# Exploring a minibinder against a bacterial aldolase

The target is the bifunctional 4-hydroxy-2-oxoglutarate aldolase/2-dehydro-3-deoxy-phosphogluconate aldolase from Actinomycetes.

Target sequence: MTAKQTLDRVRDSGVVAIVRTTSTDDARAQVATLLDAGLRVVEVSLTTPGAIEVIAEYADTPDAVIGAGTVLDTTAAQNVIDAGAQIIVSPDFNEDVVRLAADRDIASLPGCLTPTEMMRATRAGATAVKIFPAHIWTPGALSGMLQALPDLRCVPTGGVSPGSAPDWIGAGAVAVGVGAALTRVDDPAAQARALLASIAQARGDQ

Starting minibinder, 77 residues: SPFVDVDLVNPAFREEFVRQLPEGEAEKARQLEAAGIEGLTDHQEFLVFIEQLDEENPDLFRNVVRLRYGLPLEDDQ

Modelled complex:
């Protein structure tokens, strides 16, 4: 899958689901639950025990993007690409990670906080930029920035809730990154379906 | 600059910043220190820490982030 094809799937999803657990078995269960509920983009954080194994197990899932999160250096990036990761997600902008992903035509989502970081990441070959921590941004600030920099592809992450996700999408976000607010609830499958429906509604797809 | 990444993780600066807060905000700042932000000197380590915090304790995540970037602390959001 090319970086452009992955971007199209991230945009169609509107959500990058984040799996970060304390056991390999919990990660497997969360990935399976989210995919069965209709989520199509799932990143497994490398802070999760056995994350590379879980990525490899799900890499060939039809119509899904399985990625790696918390990818901090090129060694980690090479390892997760070899495991079949289709998107490389990071909390920071490491130019070497972004360039390695671009050279392999693998999508990357480096974390950026400022427009200058976002532009530098994009010029280095980032597929989109993770706005992290999104809590210090607002949908209005995103909308304002995109008026000046309309080609930026942004994924607000960190403090994003199912309740706020439609506002981010309406402000021009490509997708939102959502973790515990999706996965650490009584019924993650129901939450996932509700989140996808609310994004579709914000886009006028209903 | 809210992006001088080591200032809020520097113990001496952090202690002075907390001492100047209103009492309610000072208590939240002490909770942030108890949560283990103390000793983080690398920006990448800080970002990994707040990724984990967003997973485990969203209320504390919001206030750690607000402290780092010089925003007023919140009580319950």
């Amino acid at each position: 899958m090319t970086a452009k094809q992955t971007l199209d799937r991230v945009r169609d999803s509107g959500v990058v689901a984040i799996v970060r657990t304390t056991s390999t078995d919990d990660a497997r269960a969360q990935v399976a639950t989210l995919l069965d509920a209709g989520l199509r983009v799932v990143e497994v954080s490398l802070t999760t025990p056995g994350a590379i194994e879980v990525i490899a197990e799900y890499a060939d899932t039809p119509d899904a993007v399985i990625g790696a999160g918390t990818v901090l250096d090129t060694t980690a990036a090479q390892n997760v690409i070899d495991a079949g990761a289709q998107i490389i997600v990071s909390p920071d902008f490491n130019e070497d990670v972004v360039r390695l992903a671009a050279d392999r035509d693998i999508a990357s989502l480096p974390g950026c906080l400022t427009p200058t970081e976002m532009m530098r990441a994009t010029r280095a070959g980032a597929t989109a930029v993770k706005i992290f921590p999104a809590h210090i941004w607002t949908p209005g600030a995103l909308s304002g920035m995109l008026q000046a920099l309309p080609d930026l592809r942004c994924v607000p992450t960190g403090g994003v809730s199912p309740g706020s996700a439609p506002d981010w999408i309406g402000a021009g976000a490509v997708a939102v990154g959502v973790g515990a607010a999706l996965t650490r609830v009584d019924d993650p499958a129901a939450q996932a379906r509700a989140l996808l429906a609310s994004i579709a509604q914000a886009r006028g797809d209903q | 600059s809210p992006f001088v990444d080591v200032d809020l993780v520097n113990p001496a600066f952090r202690e002075e910043f907390v001492r100047q807060l209103p009492e309610g905000e000072a208590e939240k700042a002490r909770q942030l220190e108890a949560a283990g932000i103390e000793g983080l000197t690398d920006h990448q380590e800080f970002l990994v820490f707040i990724e984990q915090l967003d997973e485990e304790n969203p209320d504390l995540f919001r206030n750690v982030v607000r402290l780092r970037y010089g925003l007023p602390l919140e009580d319950d959001q």

Every structure and outcome here is a computer prediction, with no binding measurements behind it.

1. The first mutant gives the binder alanine in place of Gly24 and phenylalanine in place of Gln52, and it ranks higher than the start. Neither new side chain holds a steady target contact, though binder Lys28 and Gln31 now rest against target Thr47, with Gln31 also reaching Pro49. Alanine may steady helix 1, since it suits helices better than glycine, but the two effects cannot be separated. Both replacements carry forward.

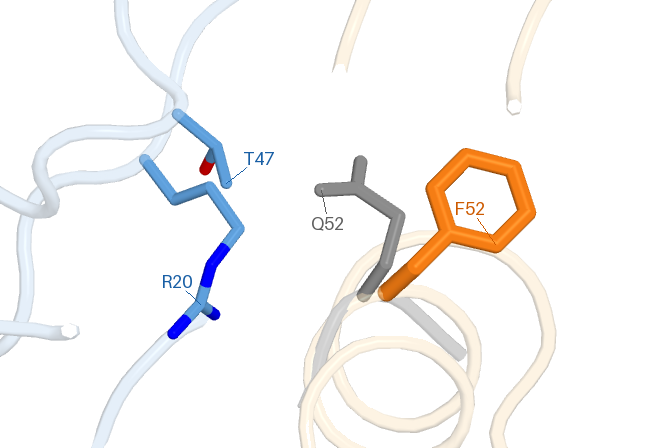
Phenylalanine (orange) in place of binder Gln52 (gray), with target Arg20 and Thr47 in blue. These views use one predicted model apiece and draw its polar contacts as dashes; the description keeps to bonds found in a majority of the models.

2. With glutamate in place of Gln31 and glutamine in place of Glu55, the binder ranks better than the best design so far. A negative charge effectively moves from helix 2 to helix 1, where Glu31 trades packing on target Thr47 and Pro49 for a salt bridge to Arg20. Binder position 55 loses its salt bridges to target Arg20 and Arg184, but its amide hydrogen-bonds to the backbone of Arg20 and Ala180. Either change could be responsible, and both are kept.

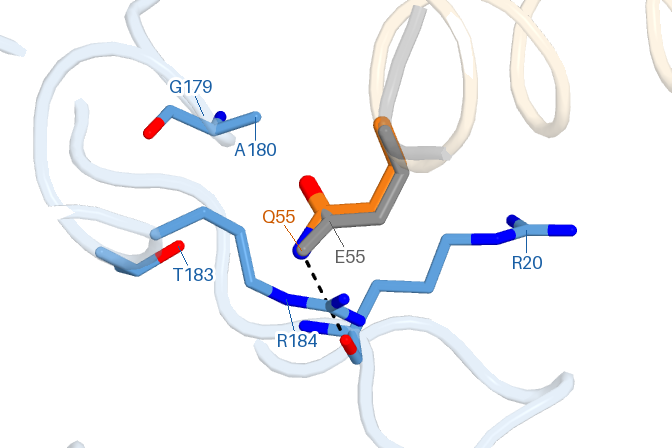
Glutamine in place of binder Glu55, among target Arg20, Ala180 and Arg184.

3. Alanine in place of Leu32 and isoleucine in place of Val48 make the binder rank far lower. Position 48 still lies against target Leu72, while position 32 loses a faint contact with target Thr47. Binder Leu40 also leaves Leu72, and Gln44 loses its hydrogen bond to that residue's backbone, suggesting that the pair disturbs the fit around this target loop.

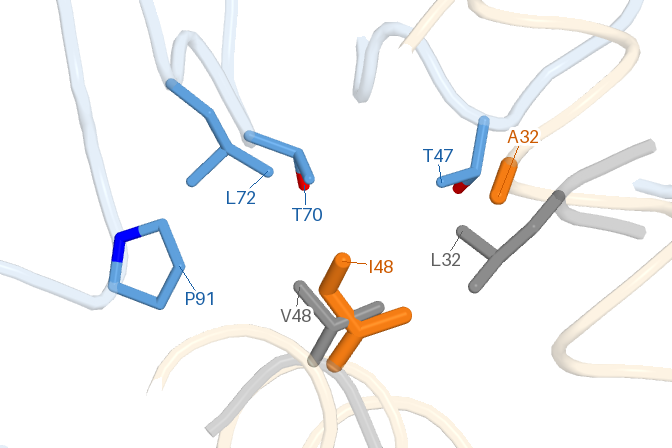
Isoleucine in place of binder Val48 and alanine in place of Leu32, with target Thr47 and Leu72.

4. A binder with isoleucine in place of Ala35 and glycine in place of Glu56 is strongly disfavored by the calculation. Ile35 meets target Thr47 just as alanine does, but glycine cannot reproduce the salt bridge from Glu56 to target Arg184. Losing that charge pair is a plausible cost, as is putting flexible glycine in helix 2.

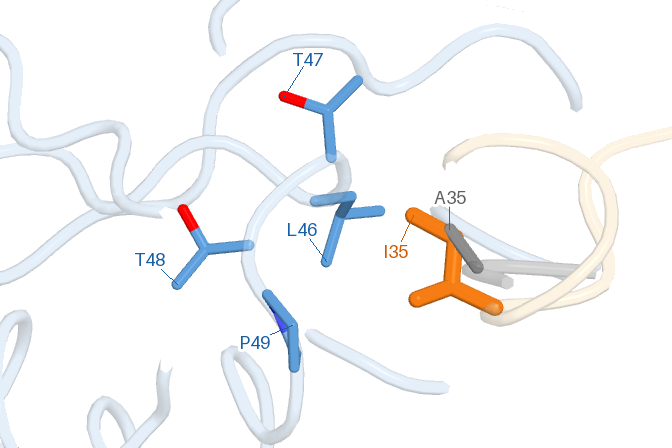
Isoleucine in place of binder Ala35, beside target Leu46, Thr47 and Pro49.

5. Next come leucine in place of binder Phe52 and glycine in place of Leu71, and the mutant ranks much worse. Position 52 only grazes target Arg20 with either side chain. The clearer loss is in the loop after helix 3, where Leu71's hydrophobic contact with target Ile136 disappears. Binder Phe61 also parts from target His135, so this edge of the interface may be loosening.

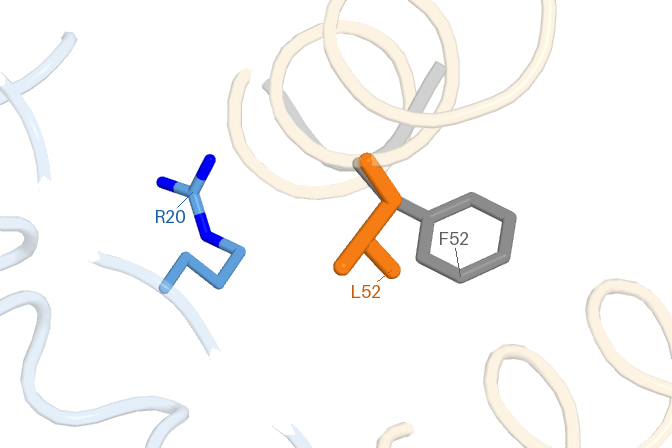
Leucine in place of binder Phe52, near target Arg20.

6. Putting phenylalanine in place of Ile50 and leucine in place of Asp54, both in the binder's helix 2, ranks far lower. In the best design so far, Ile50 sits against target Phe132 and Pro133, while Asp54 lies on target Gly158 and hydrogen-bonds to the Gly159 backbone. The mutant cannot be placed reliably on the target, so its contacts are unknown. A leucine side chain cannot make that bond, however, and the larger ring may crowd its neighbors.

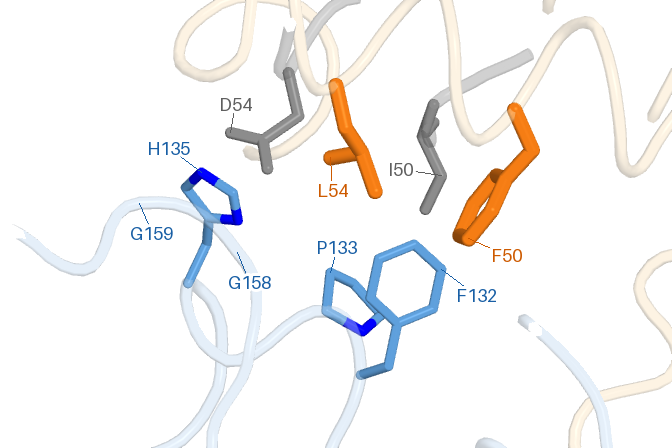
Leucine in place of binder Asp54 and phenylalanine in place of Ile50, with target Phe132, Pro133, Gly158 and Gly159.

7. The binder ranks lower with valine in place of Leu47 and lysine in place of Glu74. From helix 2, Leu47 spans target Pro91, Asp92 and Phe132; the shorter valine keeps the first two but misses the aromatic ring. Position 74, in the binder's tail, gives up only a glancing contact with target His135, so the lost reach at 47 seems the likelier cause.

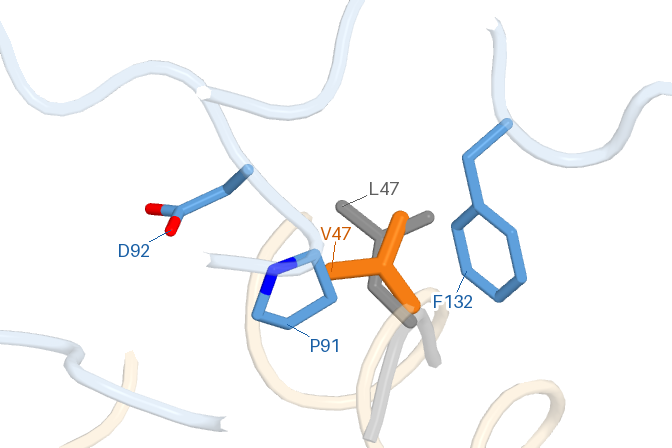
Valine in place of binder Leu47, facing target Pro91, Asp92 and Phe132.

8. This mutant carries alanine in place of binder Phe52 and glutamate in place of Asp54, and it ranks far worse. The edited positions do not explain why: Ala52 still skims target Arg20, and Glu54 keeps aspartate's contacts with target Gly158 and Gly159. Contacts shift elsewhere, with binder Val48 gaining target Thr70 while binder Glu31, Ala35 and Leu40 lose their partners. Perhaps the longer acid or the missing ring changes how the binder sits.

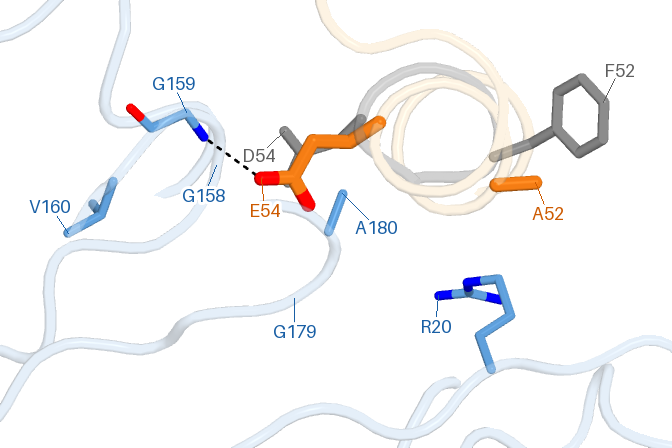
Glutamate in place of binder Asp54 and alanine in place of Phe52, with target Arg20, Gly158 and Gly159.

9. The calculation heavily disfavors serine in place of binder Asp54 together with histidine in place of Phe61. The short serine loses the contacts with target Gly158 and Gly159. In helix 3, Phe61 normally nestles against target Pro133, His135 and Gly158, whereas the smaller, more polar histidine makes only marginal contacts. Binder Arg66 also loses its hydrogen bond to target His135, so the hold on two neighboring stretches of the target appears to suffer.

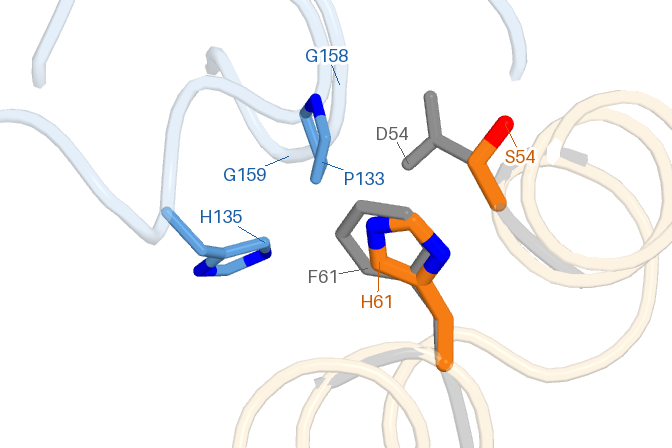
Histidine in place of binder Phe61 and serine in place of Asp54, with target Pro133, His135, Gly158 and Gly159.

10. With lysine in place of Gln44 and aspartate in place of Glu56, the binder ranks much lower. No dependable bound arrangement emerges, leaving only the old contacts as clues. Gln44 hydrogen-bonds to target Asp92 and the Leu72 backbone, and Glu56 pairs with target Arg184. Lysine might seem a good partner for Asp92, but it lacks the amide's geometry, and aspartate may be too short to reach the arginine.

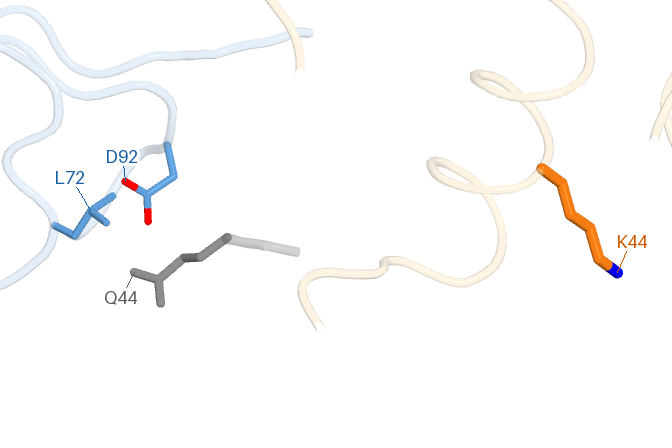
Lysine in place of binder Gln44, overlaid on the earlier design's pose, with target Leu72 and Asp92.

11. Leucine in place of Ile37 and isoleucine in place of Leu47 give a binder that ranks worse. Loop residue 37 goes from resting on target Thr47 to merely brushing it, and binder Ile47 keeps target Pro91 and Phe132 but loses Asp92. These side chains are isomers, so shape apparently matters in at least one of the two spots.

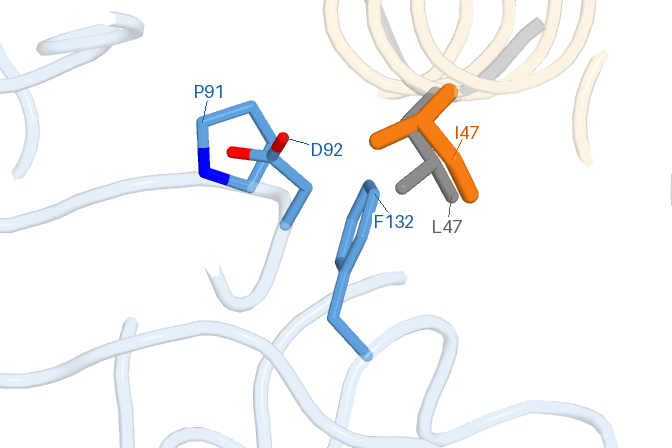
Isoleucine in place of binder Leu47, with target Pro91, Asp92 and Phe132.

12. Alanine in place of Pro22 and glutamate in place of Asp42 give a binder that ranks higher. Neither position has a lasting target contact before or after, so the interface offers no explanation. Both new residues generally suit helices better than the old ones, and they may stabilize helices 1 and 2. This mutant becomes the best design so far.

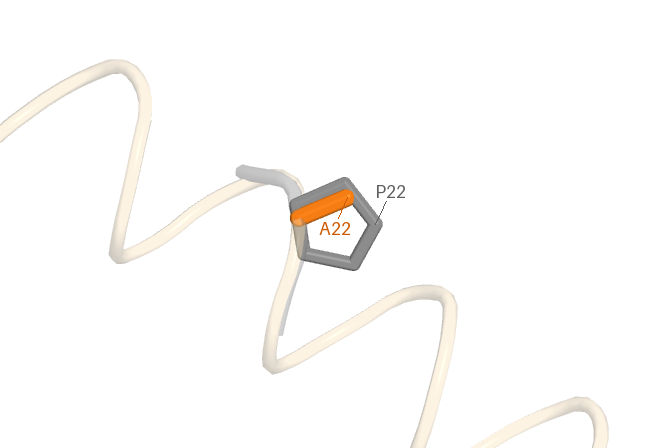
Alanine in place of binder Pro22, with no target residue close enough to show.

13. A mutant with phenylalanine in place of binder Asp54 and tryptophan in place of Phe61 ranks far below the best design so far. Phe54 still covers target Gly158 but cannot hydrogen-bond to Gly159. Trp61 retains target His135 while losing Pro133 and Gly158, and binder Tyr69 also slips off Pro133. Extra aromatic bulk seems a poor match for these loops.

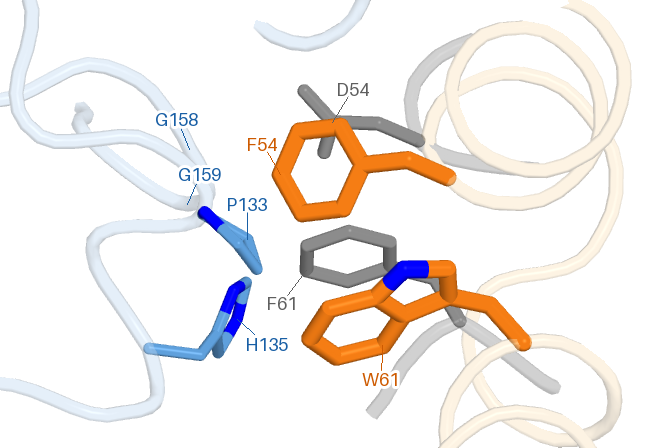
Tryptophan in place of binder Phe61 and phenylalanine in place of Asp54, with target Pro133, His135, Gly158 and Gly159.

14. Tryptophan in place of binder Glu31, paired with alanine in place of Phe61, is disfavored by the calculation. Trp31 exchanges the salt bridge to target Arg20 for packing on Arg20 and Thr22. Ala61 hardly reaches the target, and binder Asp54 switches its hydrogen bond from target Gly159 to His135. The Phe61 ring may therefore help position the aspartate as well as fill space.

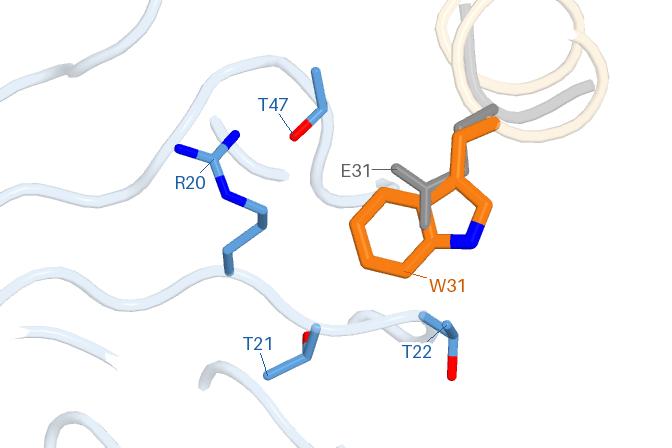
Tryptophan in place of binder Glu31, near target Arg20, Thr22 and Thr47.

15. Given tyrosine in place of Leu47 and glutamine in place of Arg66, the binder ranks lower. Tyr47 meets target Pro91 and Phe132 but, like isoleucine, misses Asp92. In helix 3, Gln66 stays against target His135 without arginine's hydrogen bond. Either loss could contribute, as could the packing lost by binder Leu40, Gln55 and Tyr69.

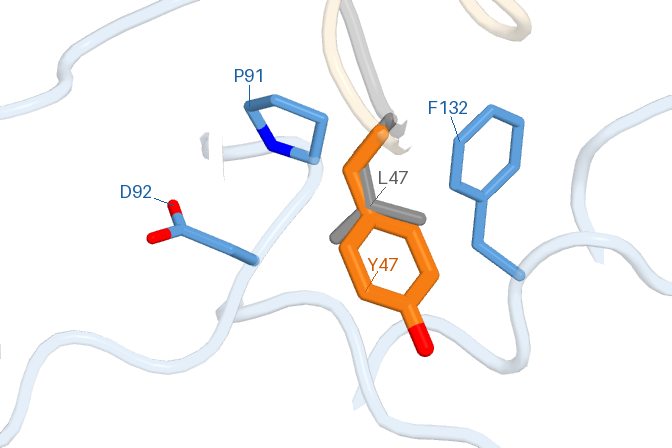
Tyrosine in place of binder Leu47, with target Pro91, Asp92 and Phe132.

16. Histidine in place of binder Glu51 plus leucine in place of Arg66 ranks far worse. From the middle of helix 2, Glu51 forms salt bridges with target Arg20 and Lys130, hydrogen-bonds to Thr70, and lies against Pro91 and Phe132. The largely neutral histidine keeps only Phe132, and Leu66 lets go of target His135. Depriving two positive target residues of their shared acid is probably a major cost.

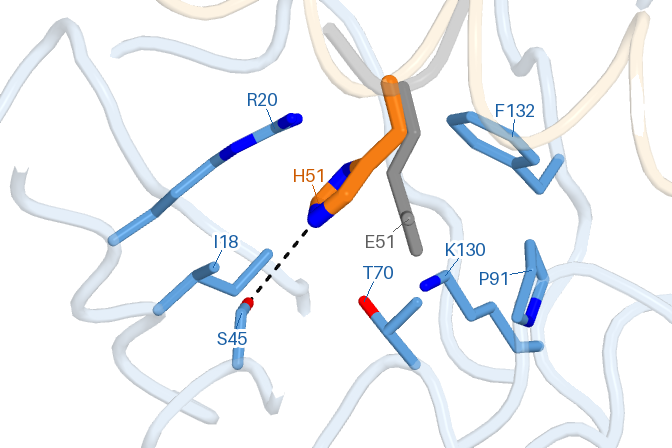
Histidine in place of binder Glu51, among target Arg20, Thr70, Lys130 and Phe132.

17. With lysine in place of Glu31 and alanine in place of Val65, the binder ranks about level with the best design so far. The salt bridge from position 31 to target Arg20 vanishes, and valine's packing on target Pro133 fades to a light touch. Neither contact looks essential, although new contacts from binder Glu51 to target Arg20 and from binder Gln55 to target Arg184 may compensate. The pair is not carried forward.

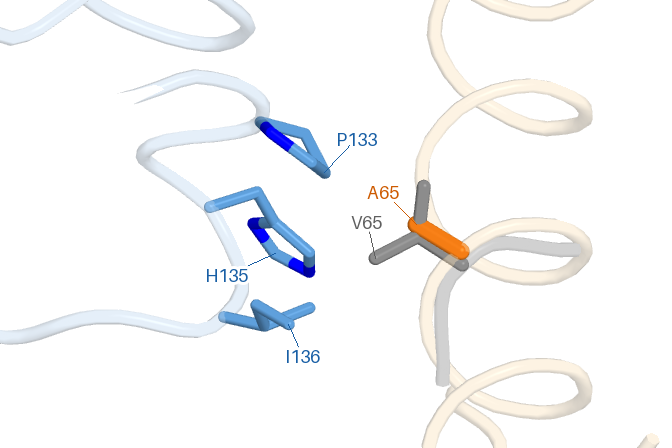
Alanine in place of binder Val65, near target Pro133, His135 and Ile136.

18. Tryptophan in place of binder Phe61 and lysine in place of Leu71 are together strongly disfavored. Trp61 contacts target His135 and Gly158 but again misses Pro133. Lys71 only skirts target Ile136, a hydrophobic side chain that presumably suits leucine better than a charged partner.

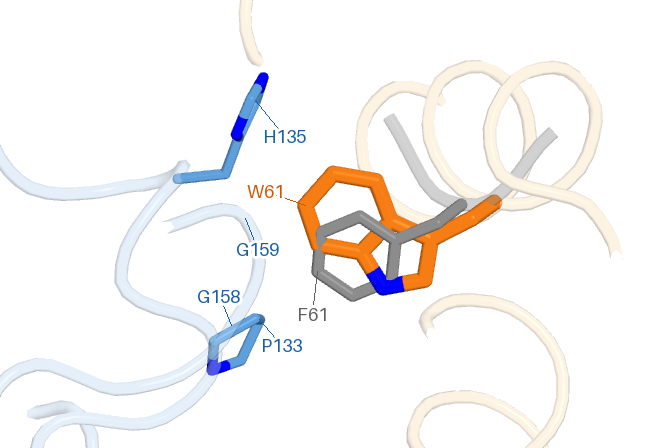
Tryptophan in place of binder Phe61, with target Pro133, His135 and Gly158.

The best design overall is mutant 12, which ranks far higher than the start and has a confidently predicted interface. It combines Ala22, Ala24, Glu31, Glu42, Phe52 and Gln55, from mutants 1, 2 and 12.

Final sequence: SPFVDVDLVNPAFREEFVRQLAEAEAEKARELEAAGIEGLTEHQEFLVFIEFLDQENPDLFRNVVRLRYGLPLEDDQ

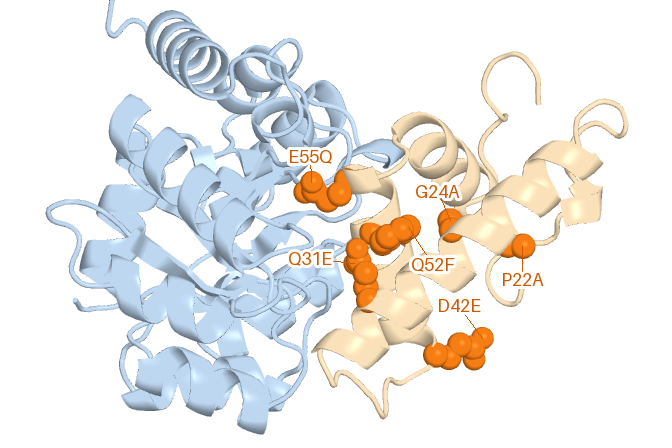
The final complex, with the target in pale blue, the binder in pale orange and side chains that differ from the start as orange spheres.

What does this target want from a binder? Replacements always come in pairs here, so each position's role is an inference. Along binder helix 2, the predictions favor glutamate at 51 for target Arg20 and Lys130, and a short acid, aspartate, at 54 for the target's Gly159 backbone. They favor leucine at 47, the only side chain tried that spans target Pro91, Asp92 and Phe132, with compact hydrophobic residues at 48 and 50. Glutamines at 44 and 55 supply hydrogen bonds to the target's backbone, and glutamate at 56 pairs with target Arg184.

In and just after binder helix 3, the predictions favor phenylalanine at 61, arginine at 66 and leucine at 71. Together with the unchanged Tyr69, these cover target Pro133, His135 and Ile136. Binder positions 31 and 65 appear more tolerant.

The higher-ranking mutants leave most of this interface alone, adding helix-friendly residues away from it, a phenylalanine at 52 and a rearranged charge near target Arg20. The predictions argue against removing the binder's acids at 51, 54 and 56, reshaping 47 or 61, or giving up the hydrophobic side chain at 71. They also favor caution with conservative swaps, since leucine to isoleucine at 47 and aspartate to glutamate at 54 both appear in lower-ranking mutants.